Substitutions in an antibody Fv against a Roseburia DUF4854 protein

The target is a DUF4854 domain-containing protein from an unclassified Roseburia, possibly just one domain of it.

Target sequence: MEILSEKDTLIYKYTFDEQVITDDVDGDKVKASLEKSLAQQDATMQNVANSLTSYIDQDPIKVRVEYVDADGTTLCKKEYTSGN

Starting Fv, numbered sequentially along each chain (H: heavy, L: light; target residues take no prefix): VH: QVQLVQSGAEVKKPGSSVKVSCKASGGTFSNFVISWVRQAPGQGLEWMGWIAVRKGKTNYAQKFQGRVIITADESSNTAYMELNSLKSEDTAVYYCAKVRNEYVGDLPLPITGAFDIWGQGTMVTVSS VL: DIVLTQTPLSLPVSLGDQASISCRSSQSNLLLRLILQKHWYLQKPGQSPKLLIYKASNRASGVPDRFSGSGSGTDFTLKISRVEAEDLGVYFCSQSLLLLLTTFGAGTKLELK

Predicted starting complex, target first:
Amino acid sequence: MEILSEKDTLIYKYTFDEQVITDDVDGDKVKASLEKSLAQQDATMQNVANSLTSYIDQDPIKVRVEYVDADGTTLCKKEYTSGN
Amino acid sequence: QVQLVQSGAEVKKPGSSVKVSCKASGGTFSNFVISWVRQAPGQGLEWMGWIAVRKGKTNYAQKFQGRVIITADESSNTAYMELNSLKSEDTAVYYCAKVRNEYVGDLPLPITGAFDIWGQGTMVTVSS
Amino acid sequence: DIVLTQTPLSLPVSLGDQASISCRSSQSNLLLRLILQKHWYLQKPGQSPKLLIYKASNRASGVPDRFSGSGSGTDFTLKISRVEAEDLGVYFCSQSLLLLLTTFGAGTKLELK
Repeated sequence: MEILSEKDTLIYKYTFDEQVITDDVDGDKVKASLEKSLAQQDATMQNVANSLTSYIDQDPIKVRVEYVDADGTTLCKKEYTSGN
Repeated sequence: QVQLVQSGAEVKKPGSSVKVSCKASGGTFSNFVISWVRQAPGQGLEWMGWIAVRKGKTNYAQKFQGRVIITADESSNTAYMELNSLKSEDTAVYYCAKVRNEYVGDLPLPITGAFDIWGQGTMVTVSS
Repeated sequence: DIVLTQTPLSLPVSLGDQASISCRSSQSNLLLRLILQKHWYLQKPGQSPKLLIYKASNRASGVPDRFSGSGSGTDFTLKISRVEAEDLGVYFCSQSLLLLLTTFGAGTKLELK
């Protein structure tokens, strides 16, 4: 898991070590499964975004989660903005 | 070099309150996040909550929500933890600790949540 | 709630031994397993805890290179390549998420046989 910053956004980026989407795998189903798993933590990630305003002056600040396949293809991402 | 020095040991009766102080020296206190951790005799560590000093924002562990109040006074470089409605189970050593900042790009953030500097501890004994 | 299970709870050693301490998180969600930060603390007898390892494998300032940390999924491990007398005490694993939560393991007492 990499933690990066861009402008007003803190990014949690996970790149899989091996391809999750292969010729024998339904890519849309994999993406939907990752999106569902990510959505289970919406409240948690919203709290992460809100808590960042306790440490830094940026307001609003954003937190983005990105899942990336081994070849660099974005599988899914979701963004949370402080104050929501 | 950052140091945290806590107030002395206290003996309290059940139902009373205690307020432990944690004075910082070195660094810039307003940029600190101060966490409080307790340890009952012969037991492990239990996180209680934290304060981000500059903005006065707090977060409390669910177990202590409603009983703990964490504050900071920038004029004295001192953080405080108050625990109310004391019970014998609250007998413990209470530690303050500074949260380590890590760089994310150019931003020094408490992103890891590691406690890199600890106070010496304050023994609080709750007995009749 | 996240539960950290440390094993063993007591680890008797001779000086010069290798030592290995394991910590397992109860967290099953993929995102939380990836973003929860993993740490190790040492509490020597009569002293405050001290940060030993942060972010699973980074040694804190002044920590000798005989200490190493590694993580794999829900499991993370502290190893001491050659135990010295100054290493005796209680080791605590920890997980935290941007100070929204912090959890400690029950501790492992490293002690002489």

Every structure and binding effect here is a model's best guess, computed rather than measured.

Round 1 makes L:L30F in CDR-L1 and L:L98D in CDR-L3. The old leucines rest against Y67 and against helix residues V48 and L52, respectively. It would seem that the pair raises predicted affinity, and it becomes the baseline. L:F30 reaches Y14 and F16 as well as Y67, while L:D98 hydrogen-bonds to S51 and Y55. Either the added aromatic contact or a carboxylate suited to those hydroxyls could explain the gain.

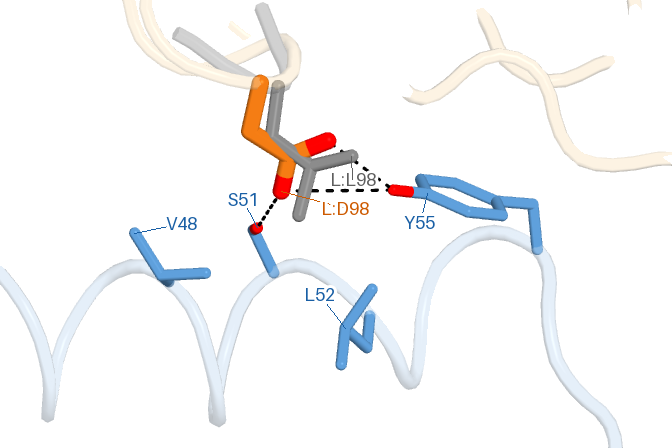
L:L98D with V48, S51, L52 and Y55; close-ups show the old side chain in gray, the new in orange and target residues in blue. Here and below, any dashes link polar atoms that lie close in one sampled model; the text follows the consensus of the predictions, so the two can differ.

Round 2 tries H:I111L in CDR-H3, where isoleucine touches I3, and L:L100Y in CDR-L3, where leucine meets N47 and V48. The predicted binding outlook is likely negative, so the baseline stays. H:L111 shifts to L10, and L:Y100 hydrogen-bonds to N47 but loses V48, perhaps a poor trade for nonpolar contact.

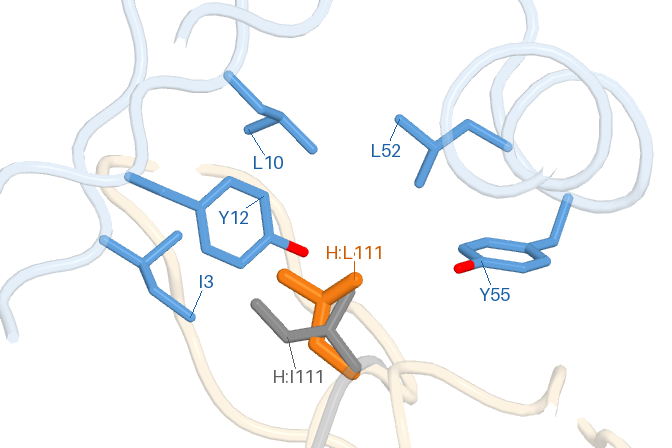
H:I111L with I3, L10, Y12, L52 and Y55.

Round 3 combines H:I111L with L:I35L and L:L97I. The old residues contact, in turn, I3; Y12 and M45; and, faintly, T44 and V48. Think of these as neutral for predicted binding; none is kept. H:L111 holds I3, L:L35 retains only Y12, and L:I97 makes no lasting contact. Similar aliphatic side chains seem tolerated, which casts suspicion on L:L100Y in round 2.

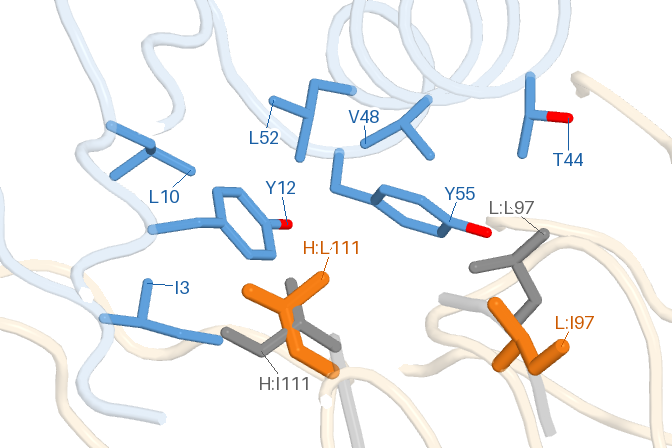
H:I111L and L:L97I with I3, L10, Y12, T44, V48, L52 and Y55.

Round 4 makes H:V104Y, H:I111S and L:I35L. H:V104 in CDR-H3 lies along strand residues I3, L4 and S5, H:I111 touches I3, and L:I35 meets Y12 and M45. Modelled affinity would seem to fall, and the set is dropped. H:Y104 contacts I3 and L10 and makes a backbone hydrogen bond to S5, but leaves L4. H:S111 loses the target, while L:L35 keeps its partners, so the heavy-chain changes are the likelier cause.

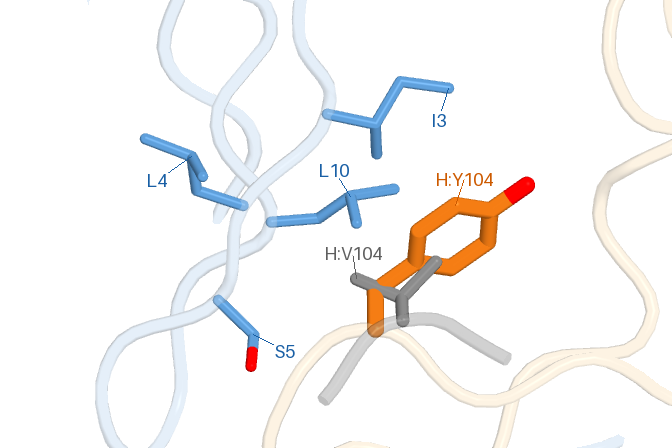
H:V104Y with I3, L4, S5 and L10.

Round 5 tests H:V104W and H:I111F, replacing the valine along I3, L4 and S5 and the isoleucine on I3. The computed outlook for binding is likely negative, leaving the baseline in place. Both rings keep the old contacts and H:W104 adds L10, but H:L109 loses L10 and Y55. The extra bulk may displace that part of the loop.

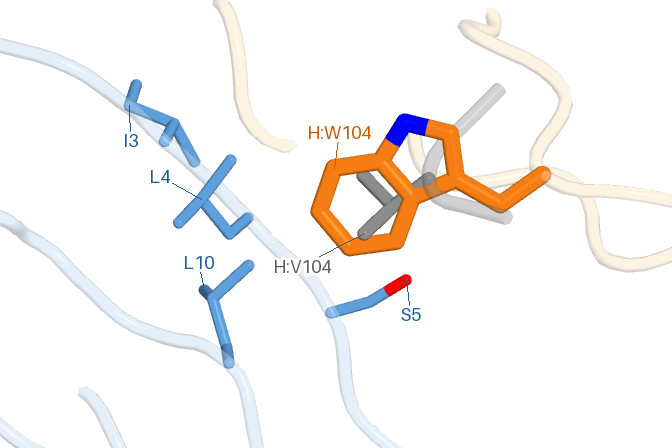
H:V104W with I3, L4, S5 and L10, with the old binder laid onto the new pose.

Round 6 pairs H:P108Y, at a CDR-H3 position without stable target contact, with L:L34G, whose CDR-L1 leucine touches M1 and Y14. Think of this as a predicted upgrade, and the new baseline. H:Y108 stays off the target and L:G34 only grazes M1 and Y14. However, L:N29 gains a hydrogen bond to the S37 backbone, and L:F30 and L:L31 reach the target's L34 while shedding some earlier partners. Glycine may let CDR-L1 resettle, though removing the proline could also matter.

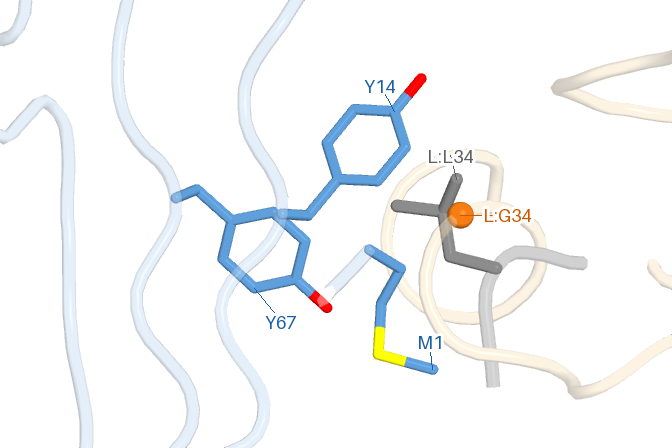
L:L34G with M1, Y14 and Y67.

Round 7 introduces L:G34D, L:L97Q and L:L101T. The glycine skims M1 and Y14, L:L97 sits against Y12 and V48, and L:L101 brushes T44. It would seem that predicted affinity drops sharply, and all are discarded. L:D34 touches M1, but neither new CDR-L3 residue holds the target, and H:L109 loses Y55 and I56. Lost hydrophobic contact at L:97 is a plausible cause, as is lost flexibility at L:34.

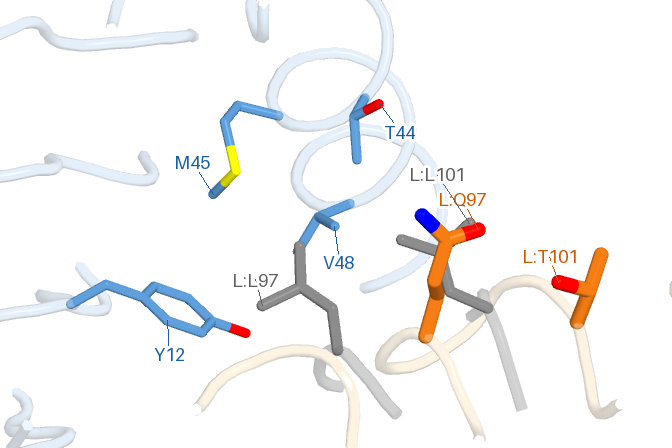
L:L97Q and L:L101T with Y12, T44, M45 and V48.

Round 8 makes H:K57H in CDR-H2, where lysine leans on S54, and H:I111M, where isoleucine meets I3. The predicted binding outlook is likely neutral, and the baseline stands. Histidine adds a hydrogen bond to S54, and methionine spreads over I3, L10, Y12 and Y55. A flexible nonpolar chain seems to fit at H:111, but more contacts need not mean a better design.

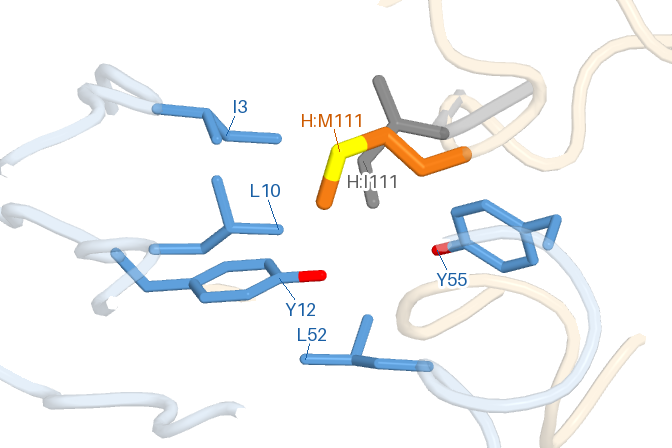
H:I111M with I3, L10, Y12, L52 and Y55.

Round 9 tries H:K55S and L:L100N. The CDR-H2 lysine hydrogen-bonds to the backbone of T53 and I56, touches S54 and forms a salt bridge with D57; the leucine covers N47, V48 and S51. Think of the pair as a downgrade to modelled binding, not carried forward. H:S55 bonds only to the S54 backbone, and L:N100 to S51 and the N47 backbone. These bonds probably cannot replace the lysine's reach and charge together with the leucine's nonpolar surface.

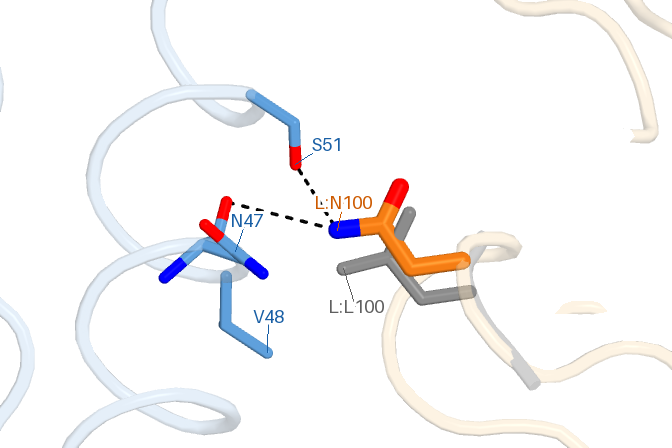
L:L100N with N47, V48 and S51.

Round 10 makes H:R54S and L:F30Y. The CDR-H2 arginine pairs with D57 and hydrogen-bonds to the Y55 backbone, while the phenylalanine touches F16 and L34. Predicted affinity would seem to stay where it was, as does the baseline. Serine loses the target, and tyrosine keeps only L34. The arginine looks dispensable, perhaps because H:K55 also pairs with D57.

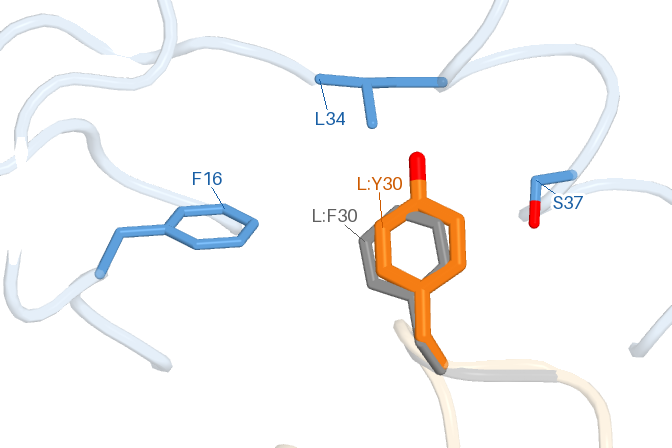
L:F30Y with F16, L34 and S37.

Round 11 combines H:R54G, removing the same links to D57 and Y55, with L:L99Y, whose CDR-L3 leucine rests on Y55. The binding outlook is computed as likely negative, and neither is retained. Glycine makes no lasting contact; tyrosine keeps Y55 and hydrogen-bonds to the S51 backbone. Since serine was tolerated at H:54, glycine's flexibility or tyrosine's bulk may be responsible, but the contacts do not settle it.

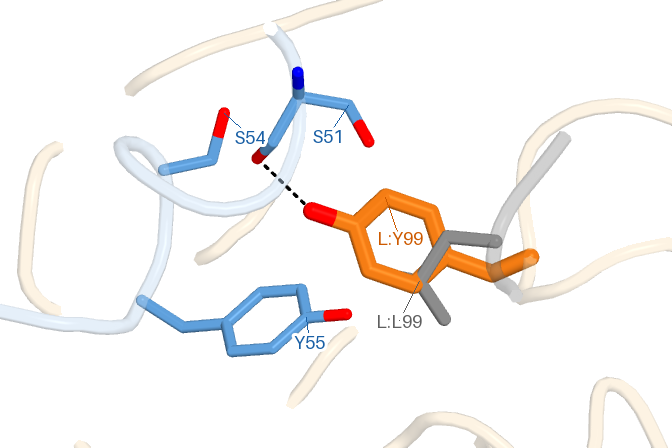
L:L99Y with S51, S54 and Y55.

Round 12 again replaces the arginine at D57 and Y55 through H:R54S, adding L:L32T. That CDR-L1 leucine touches T44 and bonds through its backbone to Q41. Think of these as neutral in the prediction, with no change of baseline. Serine only skims S54, while threonine gives up T44 for a side-chain hydrogen bond to Q41, seemingly an even exchange on this polar stretch of helix.

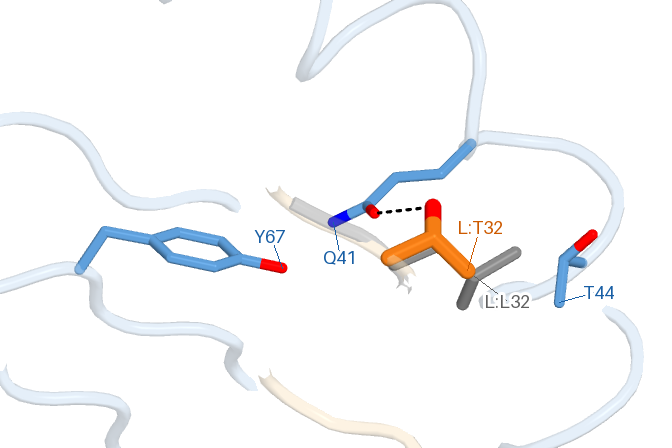
L:L32T with Q41, T44 and Y67.

Round 13 tests L:F30Y and L:L32M, where the old residues engage F16 and L34, and Q41 and T44, respectively. It would seem that expected affinity is about unchanged, so neither is adopted. Tyrosine keeps only F16, and methionine lies across Q41, T44 and M45 without the backbone bond. Both positions appear forgiving.

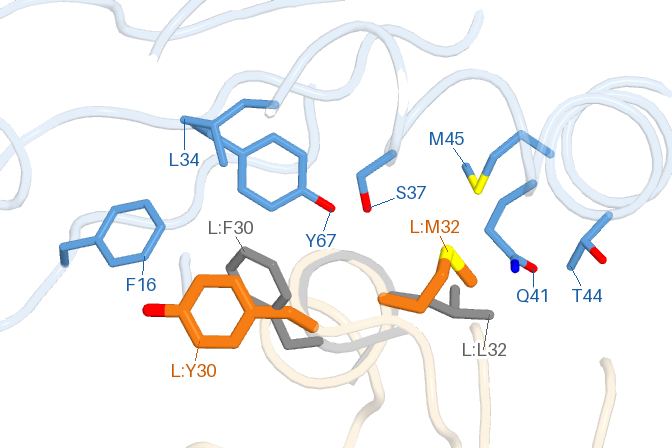
L:L32M and L:F30Y with F16, L34, S37, Q41, T44, M45 and Y67.

Round 14 makes H:R54S, L:L32I and L:I35R. The arginine engages D57 and Y55, the leucine Q41 and T44, and the isoleucine M1, M45 and Y67. The predicted binding outlook is strongly negative, and the baseline holds. H:S54 grazes S54 and L:I32 touches only Q41. L:R35 keeps M1 and hydrogen-bonds to Q41 and Y67, but leaves M45. Because H:54 and L:32 have tolerated change, a charge in the largely nonpolar site of L:35 is the leading suspect.

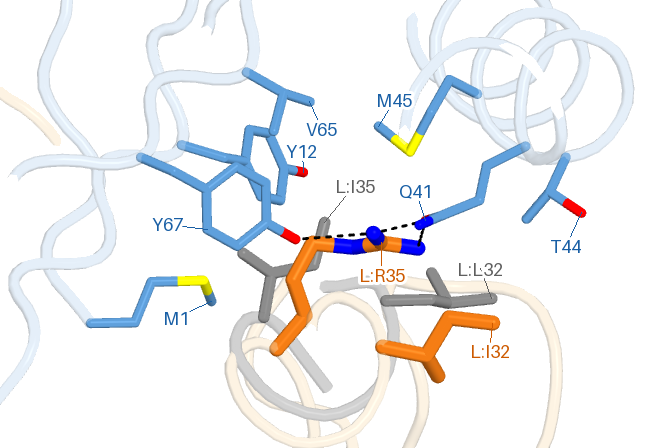
L:I35R and L:L32I with M1, Y12, Q41, T44, M45, V65 and Y67.

Round 15 brings H:L107R and H:L109I in CDR-H3, plus L:L36Y in CDR-L1. Of the old leucines, only H:L109 holds the target, at L10, Y55 and I56. Think of this set as an upgrade to predicted binding; it becomes the baseline. H:R107 hydrogen-bonds to Q58 and the K7 backbone and lies against I56. H:I109 keeps the same partners, and L:Y36 stays clear. Arginine's long reach to polar loop groups is the most visible explanation, though it is not tested alone.

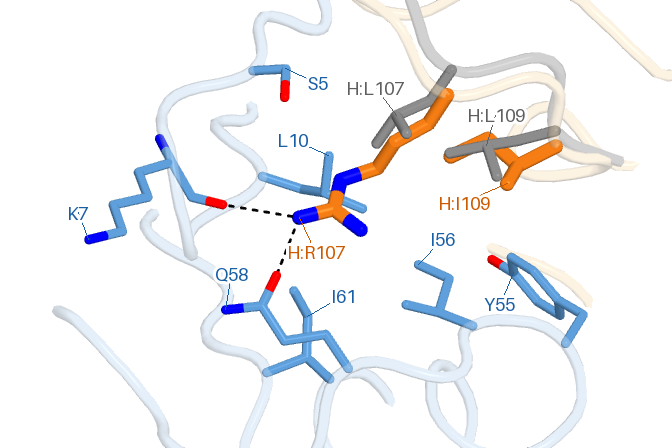
H:L109I and H:L107R with S5, K7, L10, Y55, I56, Q58 and I61.

Round 16 tries H:G105A, where the CDR-H3 glycine brushes S5, and L:F30L, where the ring touches F16. Modelled affinity would seem to hold level, and the baseline is kept. Alanine also just brushes S5, and leucine loses the target. The ring therefore appears to matter little by now, hinting that L:D98 drove round 1, although CDR-L1 has shifted since.

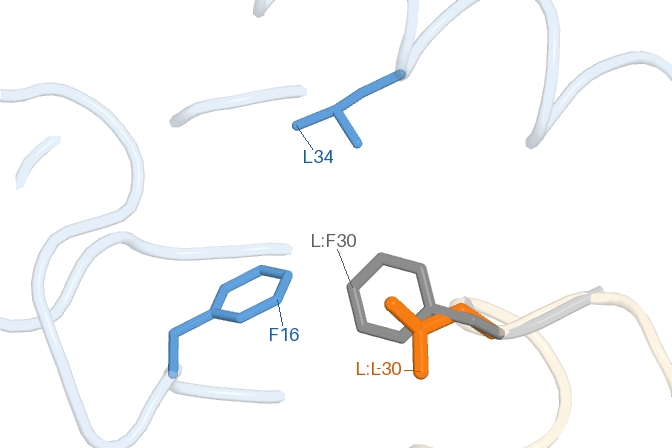
L:F30L with F16 and L34.

Round 17 makes H:A52P, L:L31F and L:L100F. The CDR-H2 alanine touches S54. L:L31 in CDR-L1 nestles among L34, S37, L38 and Y67, with a backbone bond to Y67, and L:L100 covers N47, V48 and S51. The expected binding outlook is likely negative, so the set is dropped. Proline keeps S54 and L:F31 adds C76, but L:F100 retains only N47, and L:N29 loses its bonds to S37. The rings may be too bulky, and every replacement at L:100 has forfeited V48.

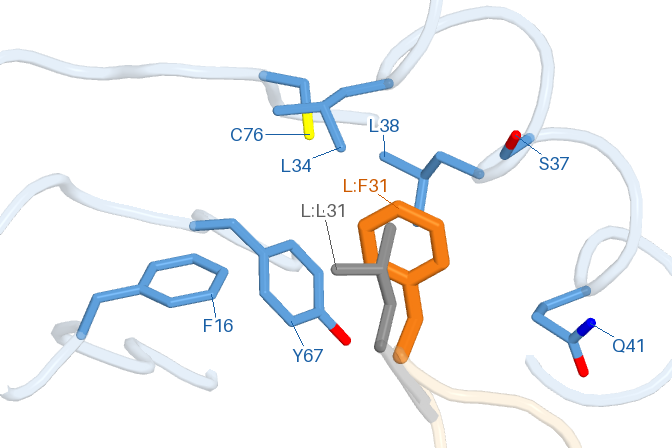
L:L31F with F16, L34, S37, L38, Q41, Y67 and C76.

Round 18 combines H:R54N, L:L31W and L:D98L. The arginine pairs with D57, and the leucine sits among L34, S37, L38 and Y67. The aspartate touches V48 and hydrogen-bonds to S51 and Y55. Think of these as a large predicted downgrade; none is kept. Asparagine loses the target, and tryptophan keeps the backbone bond to Y67 but no longer rests against it or L38. L:L98 meets Y12, V48 and L52 without hydrogen bonds. An oversized L:31 and the missing carboxylate probably both contribute.

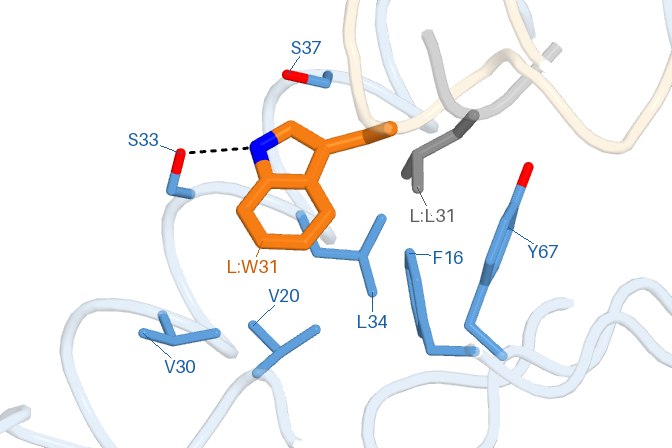
L:L31W with F16, V20, V30, S33, L34, S37 and Y67.

The best design overall comes from round 15, carrying H:L107R, H:P108Y, H:L109I, L:L30F, L:L34G, L:L36Y and L:L98D. It is predicted to bind far better than the start, with a confidently modelled interface.

Final sequence: VH: QVQLVQSGAEVKKPGSSVKVSCKASGGTFSNFVISWVRQAPGQGLEWMGWIAVRKGKTNYAQKFQGRVIITADESSNTAYMELNSLKSEDTAVYYCAKVRNEYVGDRYIPITGAFDIWGQGTMVTVSS VL: DIVLTQTPLSLPVSLGDQASISCRSSQSNFLLRGIYQKHWYLQKPGQSPKLLIYKASNRASGVPDRFSGSGSGTDFTLKISRVEAEDLGVYFCSQSLDLLLTTFGAGTKLELK

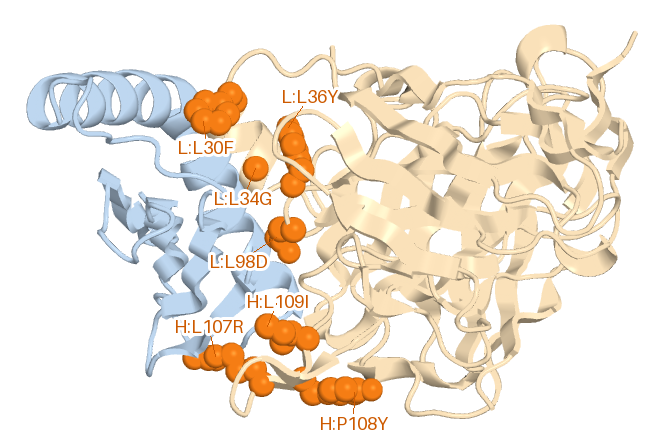
The whole final complex, with the target in pale blue, the binder in pale orange and side chains that differ from the start as orange spheres.

The predictions favor aliphatic side chains at the main nonpolar contacts. In the heavy chain, these are H:V104 along I3 to S5, H:I109 against L10, Y55 and I56, and isoleucine, leucine or methionine at H:111. In the light chain, they are L:L31 by L38 and Y67, L:I35 by M45, L:L97 and L:L100 around V48, and L:L99 on Y55. Polar groups are favored where they have specific partners: L:D98 at S51 and Y55, H:K55 at D57 and the nearby backbone, and H:R107 at Q58 and the K7 backbone. Glycine appears to suit L:34, while H:54, L:30 and L:32 allow some variation.

Since substitutions always came in groups, blame for any single one is inferred. Still, the predictions argue against large rings at H:104, L:31 and L:100, a charge at L:35, and polar replacements at L:97, L:100 or H:111.